# A helical minibinder against the toxin RelE

The site on RelE, a bacterial addiction module toxin, posed a problem of mixed chemistry. Its helices and neighboring strands placed aliphatic and aromatic side chains close to acidic, basic and neutral polar ones, so a binder had to cover oily surface without stranding polar groups. All structures and binding effects described here were computed, and none was measured.

Target sequence: MKVIVRAKAKDDIDDLFAWIAKDNSTVAIKMVVNVHAHINRLETDGLAHMGHAGTVAGTLELVVYPYIIVYKVYERREIVIISVVHGARNR

Starting binder, 87 residues in three helices: MAFKKAGGKLTKAELKKEVAKARKMFREQVKAAKKELKKDVDPLLVDLLVDIIEKRARVYGELDKELAKKVAKKAKKFLEDVKKLMQ

Backbone model:
Amino acid sequence: MKVIVRAKAKDDIDDLFAWIAKDNSTVAIKMVVNVHAHINRLETDGLAHMGHAGTVAGTLELVVYPYIIVYKVYERREIVIISVVHGARNR
Amino acid sequence: MAFKKAGGKLTKAELKKEVAKARKMFREQVKAAKKELKKDVDPLLVDLLVDIIEKRARVYGELDKELAKKVAKKAKKFLEDVKKLMQ
């Protein structure tokens, strides 16, 4: 599996980092490392579909409490990370 | 060099050039660190972390040379801390 992180998802991660880092830079770093670890797990055989069906048709959502990684699995074994949102509020 | 304003202040134009040089040095240092980390750390993670560092450095934007050095040092420390967390 090949993972592609779209510009929007990168911007989401940057925004989450900046928000958390106002209070604690170490927690902000751990968030990025944790999000990456879950994205990387999607590359493992048989795990690409481990997320729940997303609110947008054709997407999957992987919960990395308190965040949600929204992604899509394409033919040719590609995974596109579409967005990363905070799951505690409406979307 | 040693003859430039014998211990005096730089002109406004000279200061602007020194800031531009410091920004170039920062970008080159980040590029070199990115290349070295990709040898040991997953390239996707390195790209995400470097993108964050560059955006934050831009936010501090009207930087003098000393601040650019501080940001580069923090970026290096940040990436080393990430490497430890991944063990």

The starting binder could not be placed reliably on the target and served as the first running best.

## p.Ile52Arg and p.Val82Trp

The first mutant combined p.Ile52Arg in binder helix 2 with p.Val82Trp in helix 3, where neither original residue had an assignable contact. Engagement with the target was predicted to be impaired, and the pair was dropped. The pose stayed uncertain, so neither the added charge nor the added bulk could be singled out.

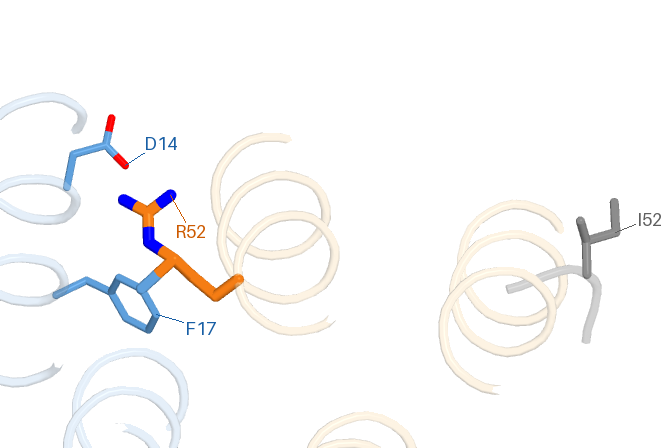
The p.Ile52Arg site near target Asp14 and Phe17, with the old binder laid onto the new pose, the old side chain gray, the new one orange and target residues blue. Throughout, dashed lines are the polar contacts of just the one model drawn; some don't hold up in repeat predictions, and the text doesn't count them.

## p.Lys21Leu

This replacement removed a charge from binder helix 1, where Lys21 had no established partner. The mutant was expected to bind about as well as the running best and was not kept. Its placement on RelE remained unresolved.

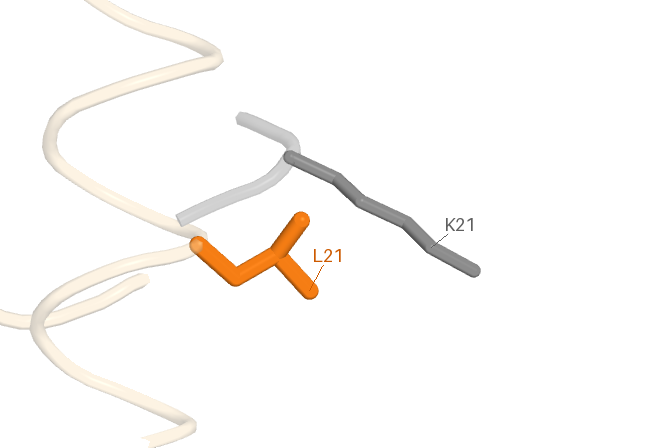
The p.Lys21Leu site, with no target residue close enough to be drawn.

## p.Asp51Gly

Binder Asp51 in helix 2, whose contacts were unknown, lost its side chain. On this prediction, binding was essentially no different, and aspartate stayed. Glycine usually destabilizes a helix, but no cost showed in this poorly placed binder.

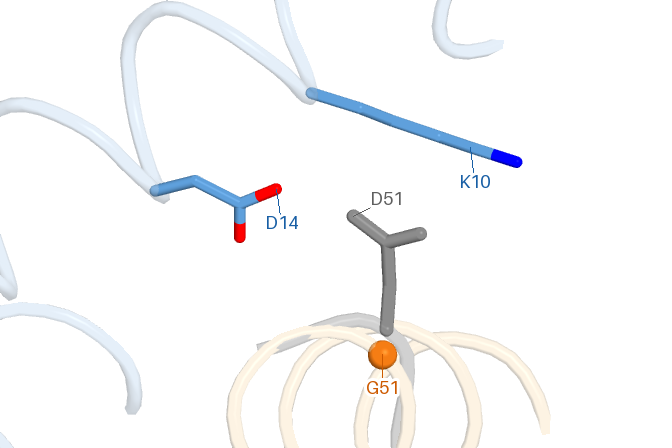
The p.Asp51Gly site with target Lys10 and Asp14.

## p.Asp42Met

Binder Asp42, in the loop before helix 2, had no dependable target contact and became methionine. Predicted binding deteriorated, so the mutant was discarded. No trustworthy pose explained this, although aspartate can cap the start of a helix and methionine does so poorly.

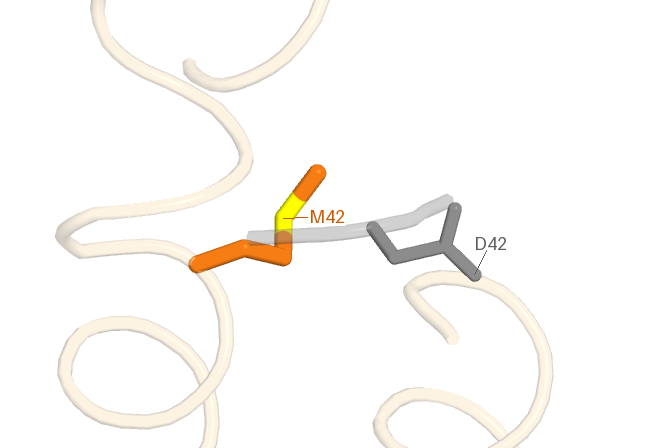
The p.Asp42Met site, with the old binder laid onto the new pose and no target residue close enough to be drawn.

## p.Leu49Glu

An acid took the place of binder Leu49, a helix 2 residue with no defined partner. With glutamate in the sequence, computed affinity was lower, and leucine was retained. The pose was still doubtful, but a charge may have been unwelcome in this hydrophobic stretch.

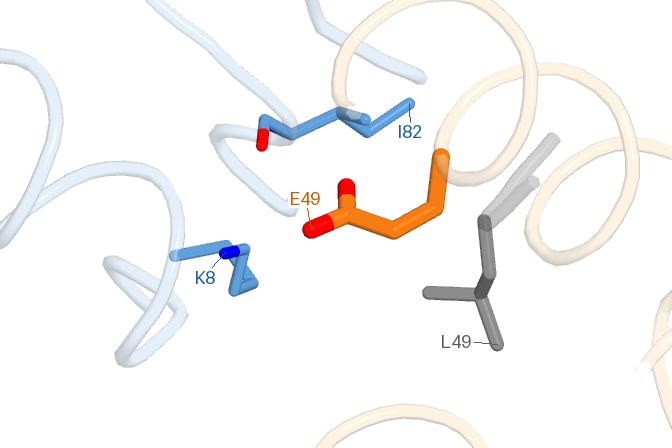
The p.Leu49Glu site with target Lys8 and Ile82, the old binder laid onto the new pose.

## p.Phe78Met

In binder helix 3, Phe78, which had no known contact, gave way to flexible methionine. Modelled engagement was preserved, and the running best stood. The pose remained ambiguous, though one hydrophobic side chain could apparently substitute for the other.

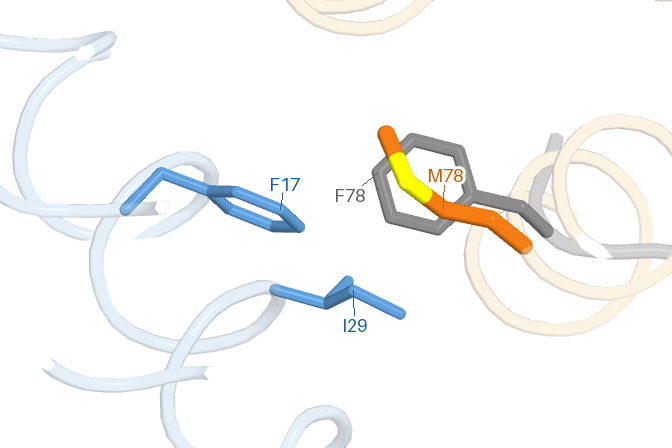
The p.Phe78Met site with target Phe17 and Ile29.

## p.Leu45Asn

This mutant put a polar amide at binder Leu45, early in helix 2 and without assignable contacts. It was expected to bind less tightly than the running best and was set aside. Lost hydrophobic surface was a possible cause, which the unsettled pose could not confirm.

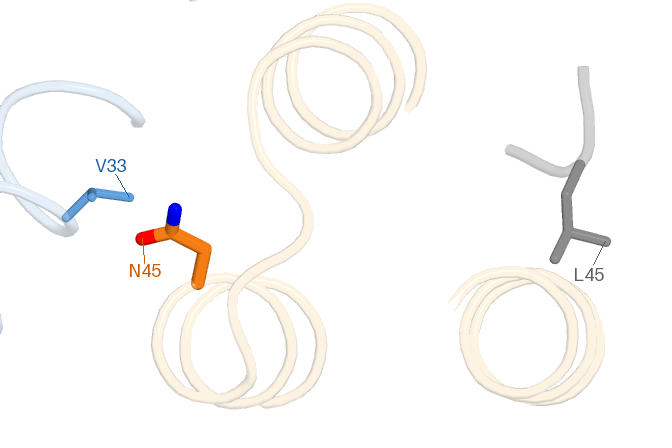
The p.Leu45Asn site with target Val33, the old binder laid onto the new pose.

## p.Leu44Val

The neighboring binder residue, Leu44, also lacked a defined partner and was shortened to valine. The prediction left binding much the same, and the replacement was not adopted. A smaller aliphatic group did not settle the binder's position.

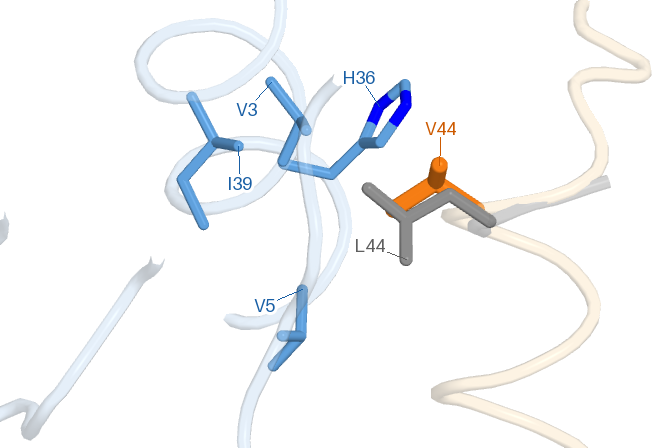
The p.Leu44Val site with target Val3, Val5, His36 and Ile39.

## p.Leu45Tyr and p.Phe78Met

Tyrosine at binder position 45 in helix 2 was paired with methionine at 78 in helix 3, both positions still without reliable contacts. Binding deteriorated in the model, and neither was kept. The pose gave no explanation, but p.Phe78Met alone had been neutral, so suspicion fell on the bulky tyrosine.

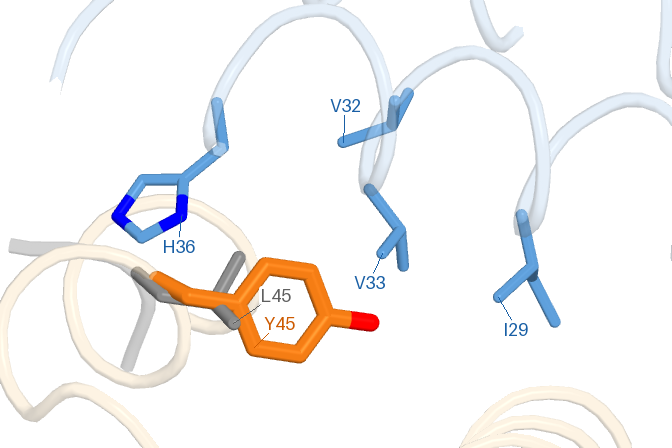
The p.Leu45Tyr site with target Ile29, Val32, Val33 and His36.

## p.Leu45His and p.Phe78Met

The same unplaced binder residues, Leu45 and Phe78, next became histidine and methionine. Predicted affinity was lower, and the starting binder remained the running best. Again no firm pose emerged. Asparagine, tyrosine and histidine all carry polar groups, which suggested that position 45 preferred a purely aliphatic side chain.

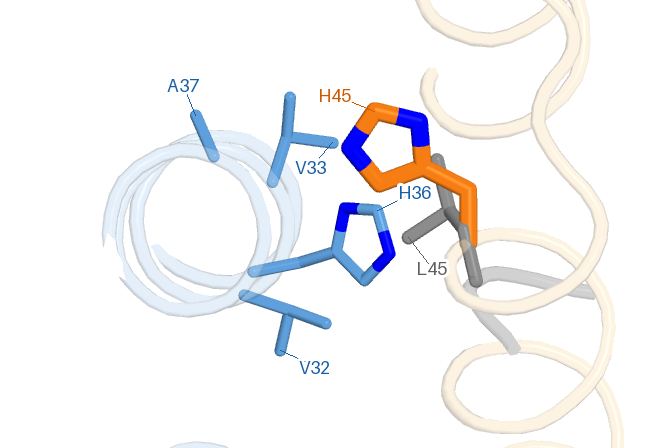
The p.Leu45His site with target Val32, Val33, His36 and Ala37.

## p.Leu44Asn

Binder Leu44, near the start of helix 2 and with no established contact, became asparagine. Predicted engagement was greatly enhanced, and this mutant became the running best. The binder now took a defined pose, with Asn44 hydrogen-bonded to target Glu43. An amide can donate to a carboxylate, whereas leucine and valine cannot, so this directional bond may have helped fix the helix in place.

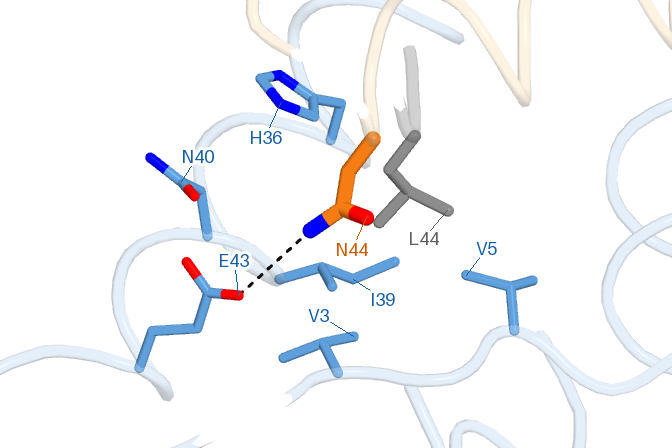
The p.Leu44Asn site with target Val3, Val5, His36, Ile39, Asn40 and Glu43.

## p.Met25His and p.Asp51Lys

Binder Met25 in helix 1, which grazed target Ala21, Lys22 and Ser25, became histidine. Binder Asp51 in helix 2, which lay against target Lys10 and formed a salt bridge with it, became lysine. The mutant was expected to bind about as well as the running best and was not carried forward.

His25 rested on target Lys22 and made a backbone hydrogen bond with Ser25, while Lys51 brought a like charge near Lys10. The binder also lost the Asn44 bond to Glu43, the Ile52 contact with Ile13 and the Lys55 salt bridge to Asp11. Gains may have offset losses, but the replacements were not tested separately.

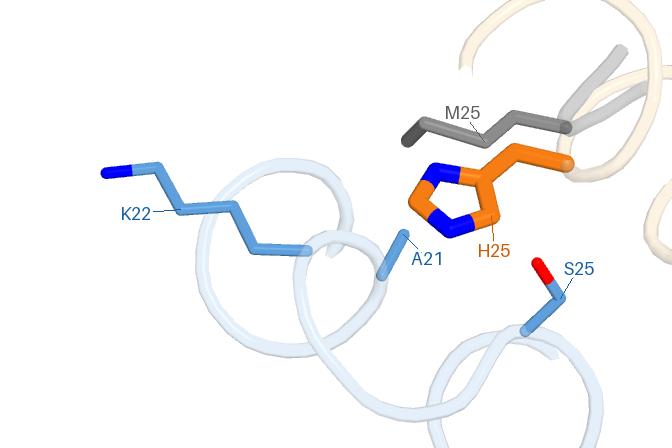
The p.Met25His site with target Ala21, Lys22 and Ser25.

## p.Glu28Asp

Binder Glu28 in helix 1 only brushed target Ser25 before being shortened to aspartate. On this prediction, binding was no different, so glutamate stayed. Asp28 kept both the charge and the faint contact, probably explaining the tolerance. Elsewhere, binder Ile52 shifted from target Ile13 and Asp14 to Val32.

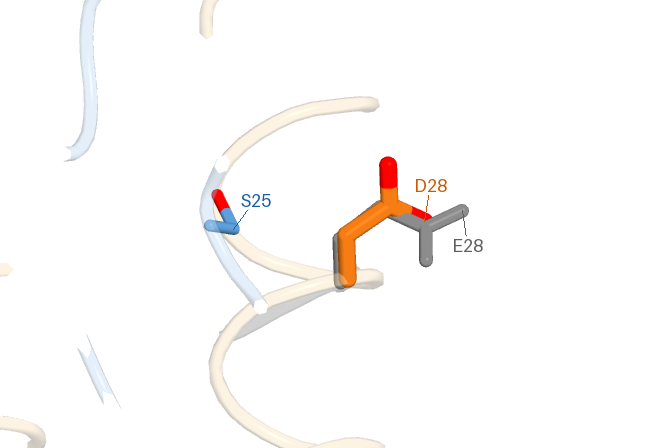
The p.Glu28Asp site with target Ser25.

## p.Leu48Thr and p.Leu49Tyr

Adjacent leucines in binder helix 2 were replaced together. Leu48, which had leaned on target Val5 and His36, became threonine, and Leu49, which had covered Ile29 and Val32, became tyrosine. Predicted binding deteriorated sharply, and the pair was rejected.

The binder no longer had a dependable pose. Threonine offered less hydrophobic surface and tyrosine added bulk and a hydroxyl, so either or both could have spoiled the fit to this largely aliphatic patch.

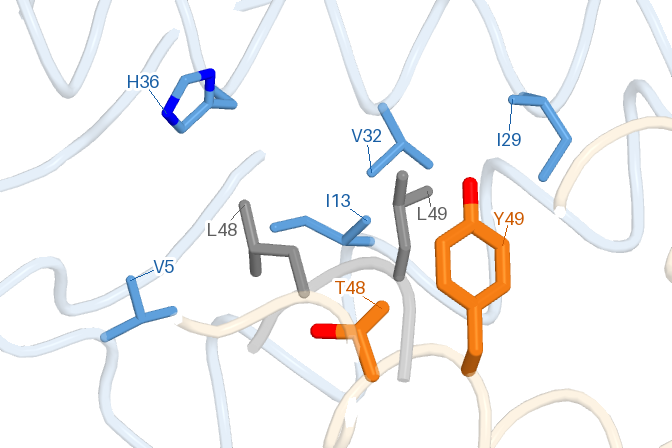
The p.Leu48Thr and p.Leu49Tyr sites with target Val5, Ile13, Ile29, Val32 and His36, the mutant laid onto the earlier design's pose.

## p.Ala32Tyr and p.Arg56Glu

Binder Ala32 in helix 1, which touched target Ile29, became tyrosine. Binder Arg56 in helix 2, which paired with target Asp14 and lay on Phe17, became glutamate. Computed affinity was far lower, and the running best was unchanged.

Tyr32 spread over target Thr26, Ile29 and Lys30, while Glu56 kept the Phe17 contact but lost the salt bridge. Binder Asp51 now sat near the like-charged Asp14 and ceded its Lys10 salt bridge to Asp47. The contacts of binder Asn44 with Glu43 and Ile52 with Ile13 also disappeared. Reversing a charge beside a target acid was a plausible cause, though tyrosine could not be excluded.

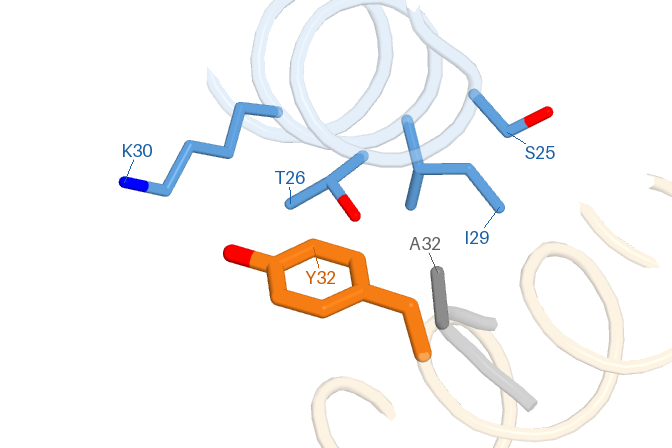
The p.Ala32Tyr site with target Ser25, Thr26, Ile29 and Lys30.

## p.Ala32Leu and p.Ala72Gly

This mutant placed leucine at binder Ala32, beside target Ile29, and glycine at Ala72, a helix 3 residue with no persistent target contact. Engagement was predicted to be enhanced, and the mutant became the running best with both replacements.

Leu32 reached target Ser25 and Thr26 as well as Ile29, while Gly72 remained off the interface. Binder Asp47 took over the Lys10 salt bridge from Asp51, Ile52 moved from target Ile13 to Val32, and Leu49 left Ile29. Broader aliphatic coverage by Leu32 might account for the gain, but neither replacement was tried alone.

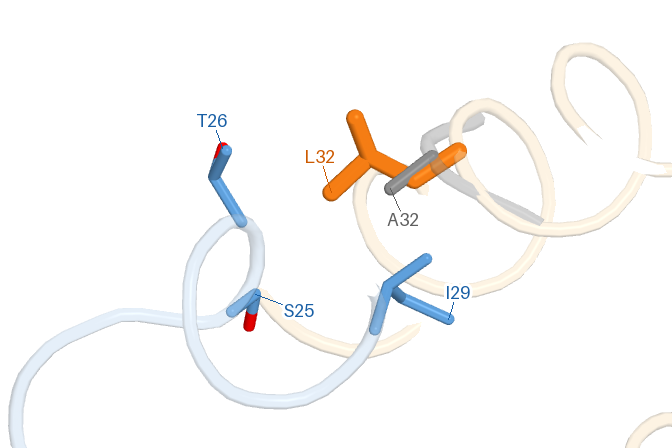
The p.Ala32Leu site with target Ser25, Thr26 and Ile29.

## p.Lys21Leu in the new background

Binder Lys21 in helix 1, which made no lasting contact in the current pose, again became leucine. The mutant was expected to bind about as tightly as the running best and was not kept. Leu21 did not engage RelE either, so its hydrophobic surface presumably had nothing to cover.

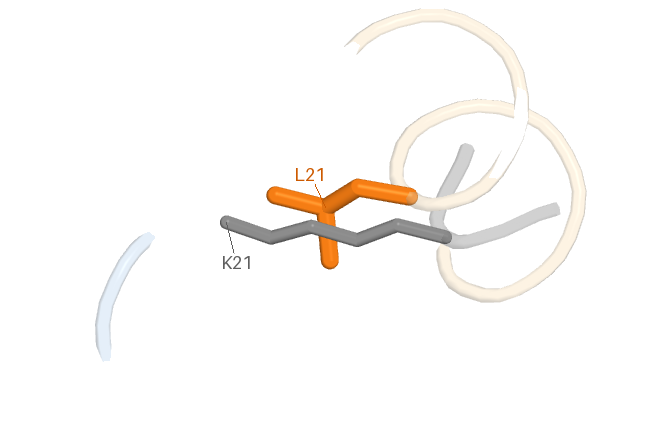
The p.Lys21Leu site, with no target residue near enough to be drawn.

## The best design and what RelE favored

The best design carried p.Ala32Leu, p.Leu44Asn and p.Ala72Gly. It had a confidently modelled interface and was predicted to bind far better than the starting binder.

Final sequence: MAFKKAGGKLTKAELKKEVAKARKMFREQVKLAKKELKKDVDPNLVDLLVDIIEKRARVYGELDKELAKKVGKKAKKFLEDVKKLMQ

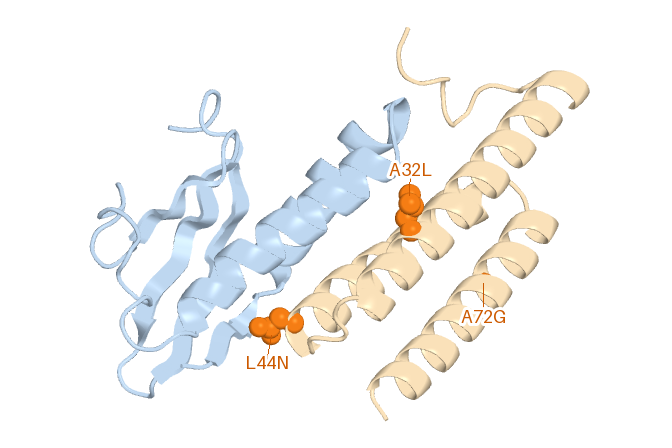
The whole final complex, with the target pale blue, the binder pale orange and side chains that differ from the start as orange spheres.

The predictions favored an aliphatic center on binder helix 2. Leu45 met target Val33 and His36, Leu48 met Val5, Val32 and His36, Leu49 met Val32, and Ile52 met Phe17 and Val32. Binder helix 1 extended the interface, with Leu32 over Ser25, Thr26 and Ile29, Glu36 against Val33, and Gln29 lying on Phe17 and hydrogen-bonding to Ser25.

Around that center, the predictions favored matched polar groups. The clearest case was an amide at binder position 44, finally bonded to target Asn40 and Glu43, while nearby binder Asp42 bonded to His36. Binder Asp47 answered target Lys10, and the basic Lys55 and Arg56 answered Asp11 and Asp14. Binder positions 21, 28 and 51 tolerated the replacements tried.

The predictions argued against methionine at binder position 42 and against polar or aromatic side chains in place of the leucines at 45, 48 and 49. They also disfavored arginine at 52 and an acid at 56, although the evidence at 48, 52 and 56 came only from paired replacements.